# Reading a nanobody interface on a sea urchin kinase domain, swap by swap

The nanobody covers a helical surface on a protein kinase domain-containing protein from Heterotremata. The patch mixes acidic side chains with leucines, a tryptophan and several small residues that leave the helix backbone accessible. All the structures and outcomes here are model predictions, and none comes from an experiment.

Target: MGLCEGALLKTLYTHEEDQLCLRALVKLCDVVRRLHACGITHGDIHAGNVMVDADEEGEMEVTLLDFGLAERHTDVARQMDDVFALVKFALRLLPETEELSGVRWALQGAANLNTVEDLLGDALSLHQAANAV

Starting nanobody: QVQLQESGGGLVQAGGSLRLSCKASGITLSIIDTTWYRQAPGKERELVALILRGGHTRTVDSVKGRFTISRDNVQNTVYLEMNNLKPEDTAVYYCNAFDPLRKVHYWGQGTQVTVSS

Co-folded model of the target and the binder:
């Protein structure tokens, strides 16, 4: 990290930066949506392939790395693989607390990016409210 | 004084339909999570369907495509629409309201659903 101002999402997770991780996941949904709109699937979404850079103004930028398994498709099944990878990673990241239990259960059944993004936004809101007390 | 009142249960033939209602007073269902549970004789209570405060829903796989959960914010009521009912759906159905900010659960008294073959 000494040569890069950004951080891997994996590093933020291992340092228990829960709020930054949740914000990064919400942003990642938009990044993946834009890729899919261009007919591209990433194929290897995980915390080690997500770069997070937050400037002094609090604006977060999220970048996907390592397009070695990326493919140019309009195939819904391949896009769903990216969505399921997001869900799987998000469930590992979200705290197993009672206030998030409903969001966690709903997320396990999510089948599109809009639903995933909305659920993660709700999780972020609940997490912020729980820690502001 | 939060109260949840389930209604709409009864006896129905297999393949039939019922609509359960969970009417709330003392709590606003649009700002909390609402869950339907059911408990068959001799079995543990199980989750059936969830509607989050934001409106997103999920149903358990065994009733997917047959049951739909919804909320009417004006009536402060959550519904469980049950179609193509099967004998294995026979249970007492309970409404649970969960306030995730206060971490408090409220339960209704339950309503009996009996599906005959």
């Amino acid at each position: 990290m000494g040569l890069c101002e950004g951080a891997l999402l994996k590093t933020l997770y291992t340092h228990e930066e829960d709020q930054l991780c949740l914000r990064a996941l919400v942003k990642l949904c938009d990044v993946v949506r834009r890729l899919h709109a261009c007919g591209i699937t990433h194929g290897d979404i995980h915390a080690g392939n997500v770069m997070v850079d937050a400037d002094e103004e609090g604006e977060m930028e999220v970048t996907l790395l390592d397009f070695g398994l990326a493919e140019r498709h309009t195939d819904v099944a391949r896009q769903m693989d990216d969505v399921f990878a997001l869900v799987k990673f998000a469930l590992r990241l979200l705290p197993e607390t009672e206030e998030l239990s409903g969001v966690r259960w709903a997320l396990q059944g999510a089948a599109n990016l809009n639903t995933v993004e909305d659920l993660l936004g709700d999780a972020l809101s609940l997490h912020q409210a729980a820690n502001a007390v | 004084q939060v109260q949840l009142q389930e209604s709409g249960g009864g006896l129905v033939q297999a393949g039939g339909s019922l609509r359960l209602s969970c009417k709330a007073s003392g709590i606003t269902l649009s700002i909390i999570d609402t869950t339907w549970y059911r408990q068959a004789p001799g079995k543990e209570r199980e989750l059936v369907a969830l509607i989050l405060r934001g409106g997103h829903t999920r149903t358990v796989d065994s009733v997917k495509g047959r049951f739909t959960i919804s909320r009417d914010n004006v009536q402060n009521t959550v519904y469980l629409e049950m179609n193509n009912l099967k004998p294995e759906d026979t249970a007492v159905y309970y409404c649970n309201a969960f306030d995730p900010l206060r971490k408090v659960h409220y339960w209704g008294q339950g309503t009996q659903v009996t599906v005959s073959s």

Numbering runs sequentially along each chain and follows no antibody scheme. Each mutant is built on, and compared with, the parent sequence, meaning the best design up to that point.

## CDR3 at the glutamates, CDR2 at the tryptophan

The first swap is F98W in CDR3, where the binder's phenylalanine rests against target E98 and E99. Predicted affinity decreases sharply, and the mutant has no reliably modelled position on the target. Tryptophan keeps the aromatic character, so the likely problem is fitting its larger ring system.

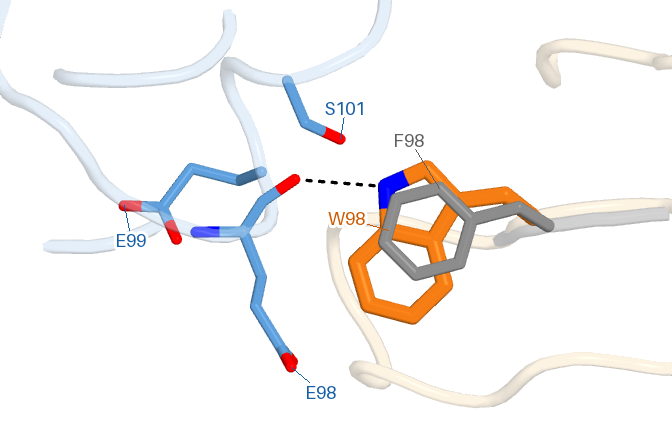
F98W beside target E98, E99 and S101, with the old side chain in gray, the new one in orange and target residues in blue. Here and below, any dashes link polar atoms that lie close in one sampled model; only those that persist from model to model count as bonds in the text.

T59K changes a CDR2 threonine that only grazes target W105. Predicted binding is essentially unchanged, so the parent sequence stays. Lysine makes the same glancing contact, which suggests that this side chain contributes little to the interface.

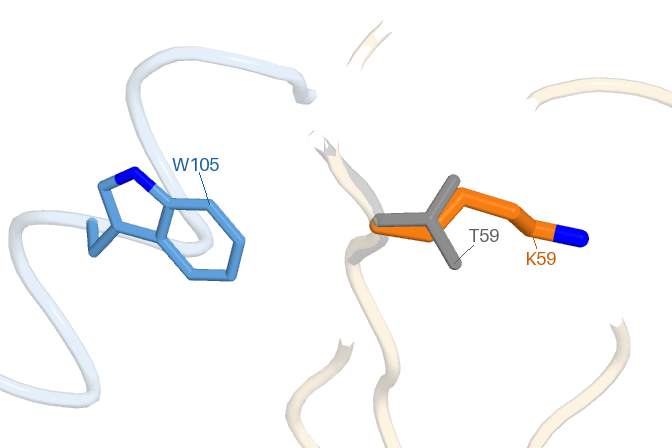
T59K next to target W105.

The next mutant combines L50E and R58K in CDR2. Binder L50 lies against target G102 and W105. Binder R58 stretches across target W105, A106, Q108 and G109, hydrogen bonding to Q108 and to the backbone of W105. Predicted binding is weaker. The nanobody adopts a different pose, in which neither new residue keeps a stable contact. A charge in place of a hydrophobic contact could be costly, and lysine lacks arginine's flat guanidinium group, but the two effects cannot be separated here.

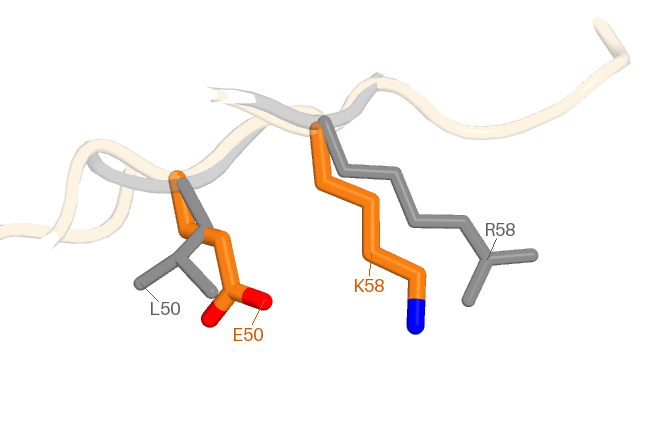
L50E and R58K, with the old binder superimposed on the new pose and no target residue near enough to draw.

R58L alters only the binder's arginine, with its hydrogen bonds to target W105 and Q108. The result is a large decrease in predicted affinity, and no convincing complex emerges. Leucine has neither a polar group nor a flat face, so it is plausibly a poor partner for exposed backbone beside a tryptophan.

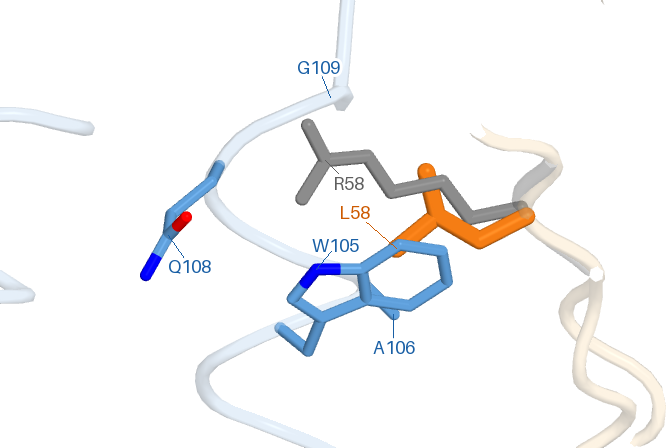
R58L overlaid on the earlier design's pose, with target W105, A106, Q108 and G109.

Back in CDR3, F98Y adds a hydroxyl to the ring that meets target E98 and E99. Predicted binding becomes much weaker. With no dependable pose, there are no contacts to explain why such a small change matters so much. The ring tip may lack room for a hydroxyl, or a partner for it.

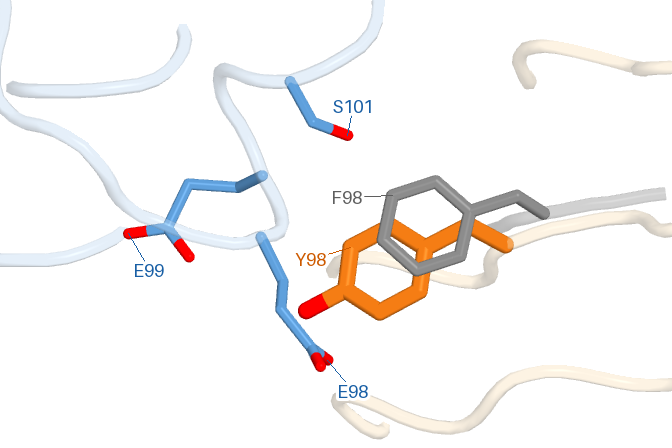
F98Y alongside target E98, E99 and S101.

## Both loops along the helical face

H56M and P100K arrive together. In CDR2, H56 touches target T115, D118 and L119 and hydrogen bonds to D118, while in CDR3, P100 sits against target E99 and L126. Predicted affinity decreases steeply, and the nanobody cannot be placed with confidence. Methionine is unlikely to replace the hydrogen bond, and losing proline may loosen the loop. Either swap, or both, could be responsible.

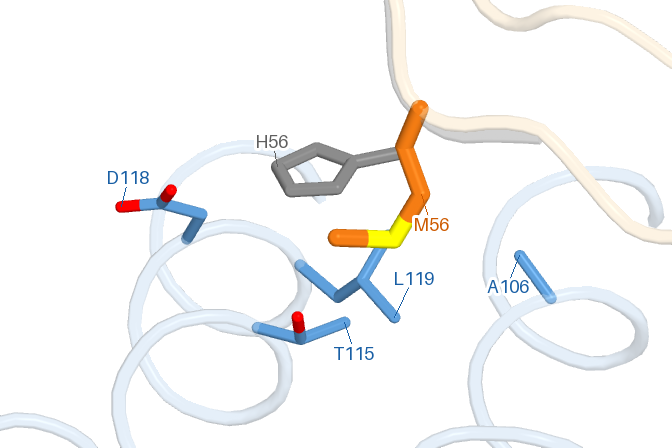
H56M laid onto the earlier design's pose, near target A106, T115, D118 and L119.

F98E puts a carboxylate where the binder's phenyl ring contacts target E98 and E99. This mutant is predicted to bind far more weakly and has no well-defined pose. Repulsion from the target glutamates is a reasonable guess. Since tryptophan and tyrosine also fare badly, though, the simplest common explanation is a close fit to phenylalanine itself.

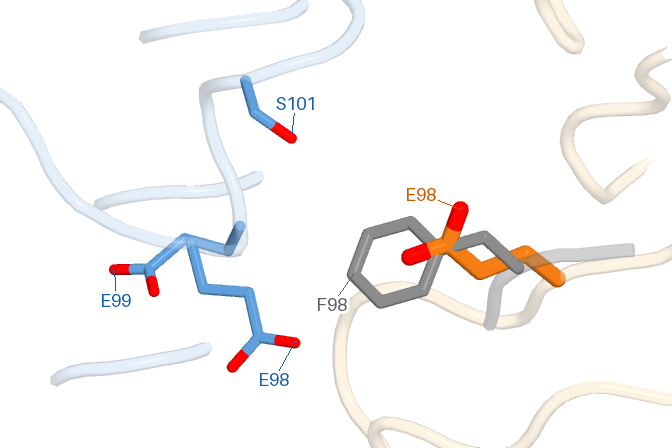
F98E with target E98, E99 and S101.

With R58S, a small polar residue replaces the CDR2 arginine that spans target W105 to G109. Predicted binding is much weaker, and the placement of the nanobody is uncertain. Serine can form hydrogen bonds, but it is probably too short to reach the helix or cover much of it.

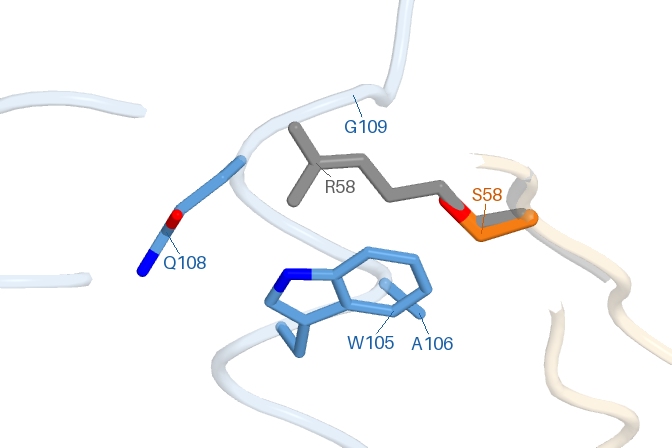
R58S on the earlier design's pose, facing target W105, A106, Q108 and G109.

R53N changes another CDR2 arginine, which forms a salt bridge with target D122 and leans on target L126. A large decrease in predicted affinity follows, again without a trustworthy pose. Asparagine is shorter and neutral, so loss of the salt bridge is the likely cause, although this swap cannot distinguish charge from reach.

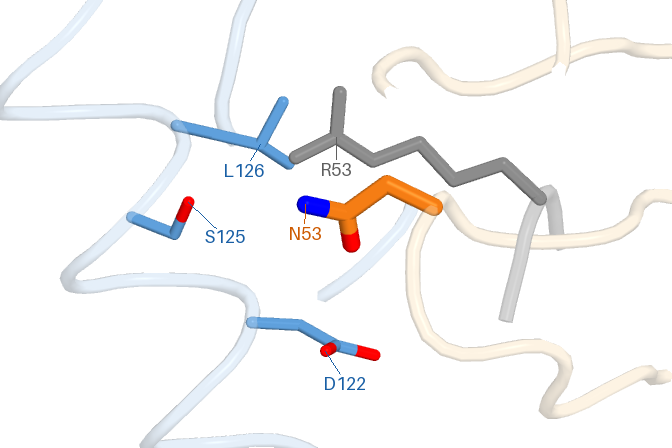
R53N near target D122, S125 and L126.

R58V places a branched hydrophobic residue where the binder's arginine hydrogen bonds to target W105 and Q108. Predicted binding is far weaker, and no credible bound arrangement appears. Valine seems to combine the drawbacks of serine and leucine, being both short and aliphatic. The starting nanobody is still the parent sequence.

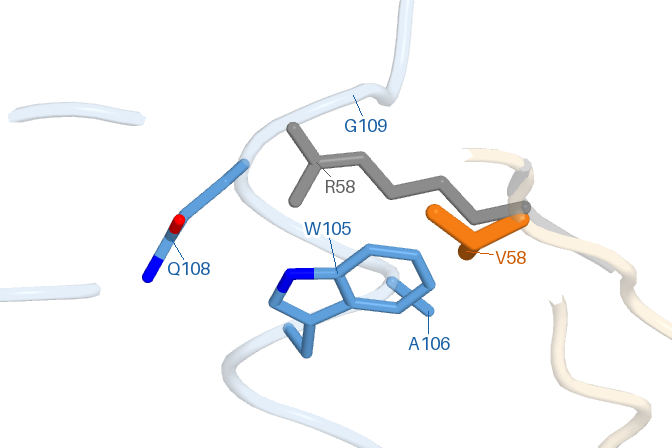
R58V superimposed on the earlier design's pose, with target W105, A106, Q108 and G109.

## The CDR3 rim and CDR1

L101F and H105K both fall in CDR3. Binder L101 touches target L126, and binder H105 hydrogen bonds to target E98. Predicted affinity increases, and this mutant becomes the parent sequence. F101 contacts target A129 as well as L126, while K105 forms a salt bridge with target E98. The ring probably covers more of a hydrophobic patch, and lysine carries a more dependable positive charge than histidine. Both changes make chemical sense, but the credit belongs to the pair because neither is tested alone.

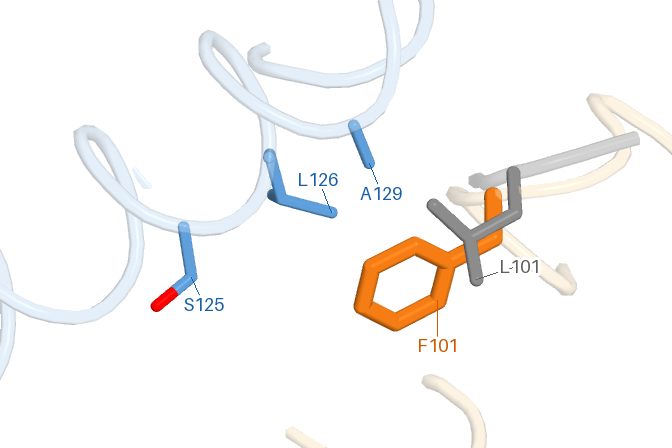
L101F beside target S125, L126 and A129.

I32Y changes a CDR1 residue that has no lasting contact with the target. Predicted binding is stronger, so Y32 joins F101 and K105 in the parent sequence. The tyrosine makes no lasting contact either, and binder L52 loses its contact with target A106. The contacts do not explain the gain, though an indirect effect on loop shape is possible.

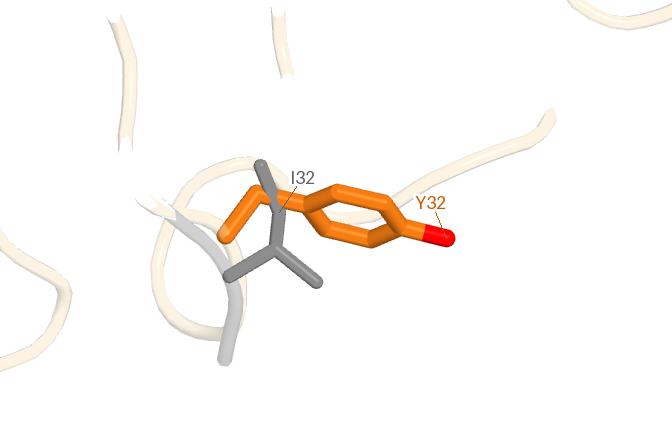
I32Y, with no target residue close enough to be drawn.

## The CDR2 strands and the surface around target W105

H56R and R58N together replace the binder histidine at target T115, D118 and L119 and the binder arginine that lies along target W105 to G109. Predicted affinity decreases greatly, and the pose shifts. R56 forms a salt bridge with target D118, hydrogen bonds to T115, and touches T115 and L119. N58 retains contact with target W105, including the backbone hydrogen bond, but reaches no further. These interactions look attractive individually, so the cost may lie in moving the nanobody to accommodate them.

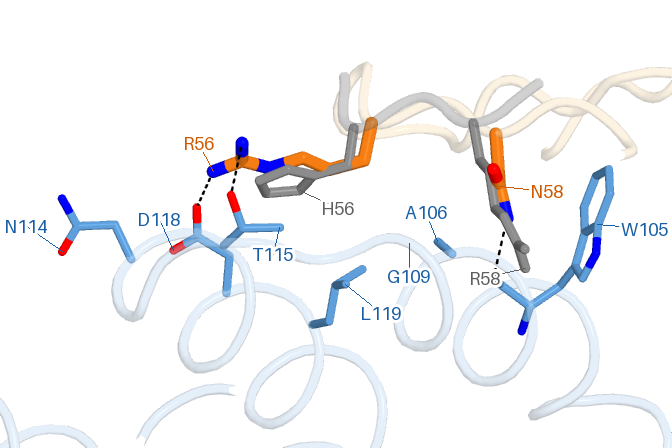
H56R and R58N among target residues including W105, T115, D118 and L119.

The next mutant pairs H56N with R58N, again replacing the binder's hydrogen-bond partners for target D118, W105 and Q108. Predicted affinity holds about level, and the parent sequence is kept. N56 touches only target L119, N58 keeps the contact and backbone hydrogen bond with target W105, and binder framework residue L47 loses touch with that tryptophan.

This mutant differs from the previous one only at binder position 56, so alongside N58, arginine there is much less favorable than asparagine, perhaps because of its bulk. A salt bridge evidently does not guarantee a better prediction, and H56 and R58 are not indispensable in this background.

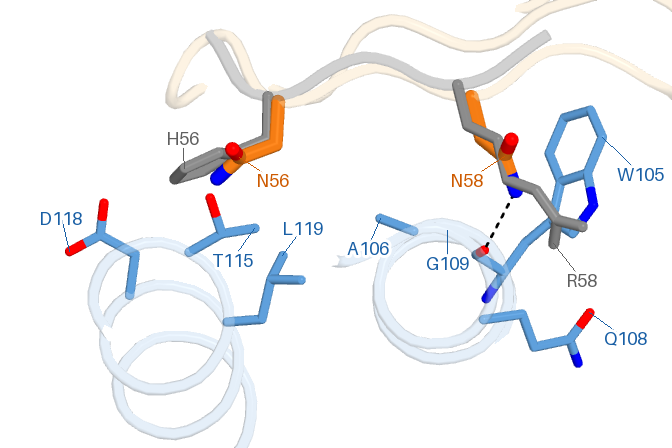
H56N and R58N with target residues including W105, Q108, D118 and L119.

R58Y puts an aromatic ring in place of the binder arginine that covers target W105, A106, Q108 and G109. There is little change in predicted binding, and the swap is not carried forward. Y58 lies against target W105 and Q108 without the hydrogen bonds, and binder L50 loses contact with target G102. A broad, flat side chain may make up for the missing polar interactions.

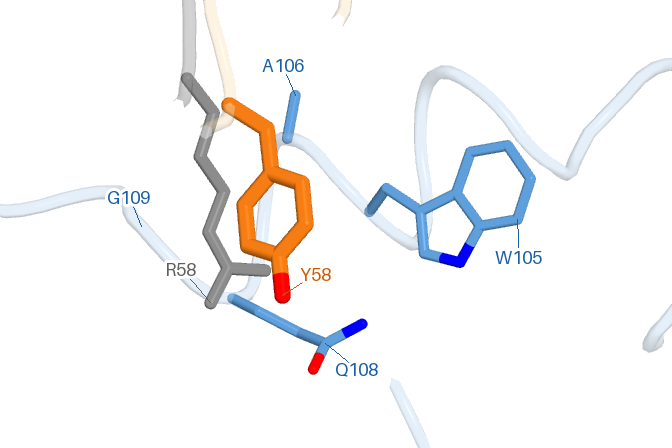
R58Y against target W105, A106, Q108 and G109.

R58L is now made in the parent sequence carrying Y32, F101 and K105, where the arginine still hydrogen bonds to target W105 and Q108. Predicted affinity decreases, though less severely than when the same swap is made in the starting nanobody. L58 touches only target W105, and binder L52 loses contact with target V103. Leucine again appears to suit this site poorly, but the other swaps may help hold the complex together.

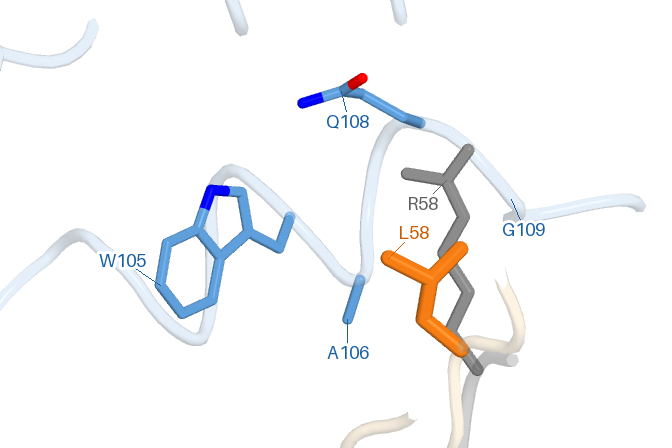
R58L with target W105, A106, Q108 and G109.

L50I moves a branch point in the CDR2 side chain that nestles against target G102 and W105. The mutant's predicted binding is weaker, and the parent sequence stands. I50 touches the same target residues, and binder L52 even regains target A106, so the contacts do not account for the loss. Branching closer to the backbone may give a less comfortable fit.

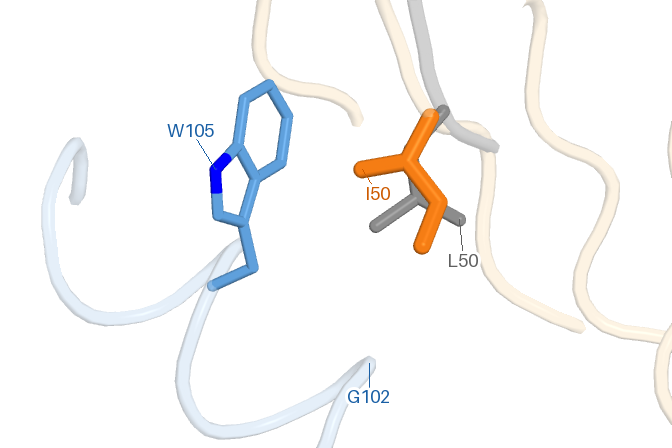
L50I next to target G102 and W105.

## The whole interface

The best design overall carries I32Y, L101F and H105K. Its predicted binding is much stronger than that of the starting nanobody, and its interface is modelled with moderate confidence.

Final nanobody: QVQLQESGGGLVQAGGSLRLSCKASGITLSIYDTTWYRQAPGKERELVALILRGGHTRTVDSVKGRFTISRDNVQNTVYLEMNNLKPEDTAVYYCNAFDPFRKVKYWGQGTQVTVSS

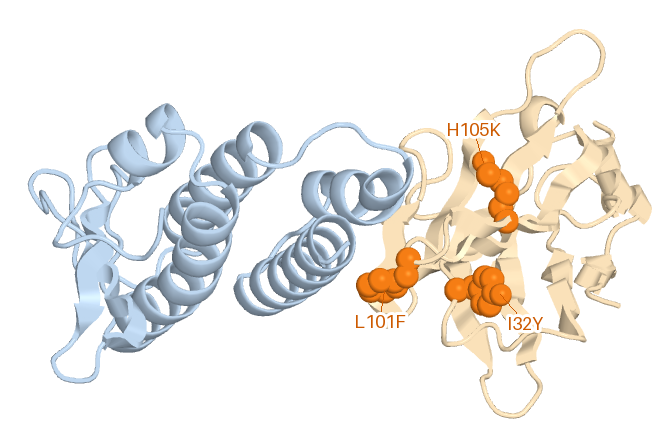
The final complex, with the target in pale blue, the binder in pale orange and the side chains that differ from the start as orange spheres.

The predictions favor a binder that meets the target's acidic residues with well-placed positive charges: R53 at target D122, K105 at target E98 and K103 at target E99. Of these, only R53 is probed alone, and K103 is never varied.

They also favor closely fitted hydrophobic side chains. Binder position 98 prefers phenylalanine to every alternative tried, and position 50 prefers leucine against target G102 and W105. Binder F101, favored together with K105, covers target S125, L126 and A129 in the final model, next to binder P100. Tyrosine is preferred at binder position 32 despite having no persistent target contact.

Beside target W105, binder position 58 appears to suit a side chain with a flat, polar group. Arginine is retained, and in the improved background tyrosine does about as well, as does asparagine paired with N56. The predictions argue against leucine, valine or serine at binder position 58, arginine at 56 alongside N58, and asparagine at 53. They also argue against treating conservative swaps as safe, since both F98Y and L50I weaken predicted binding.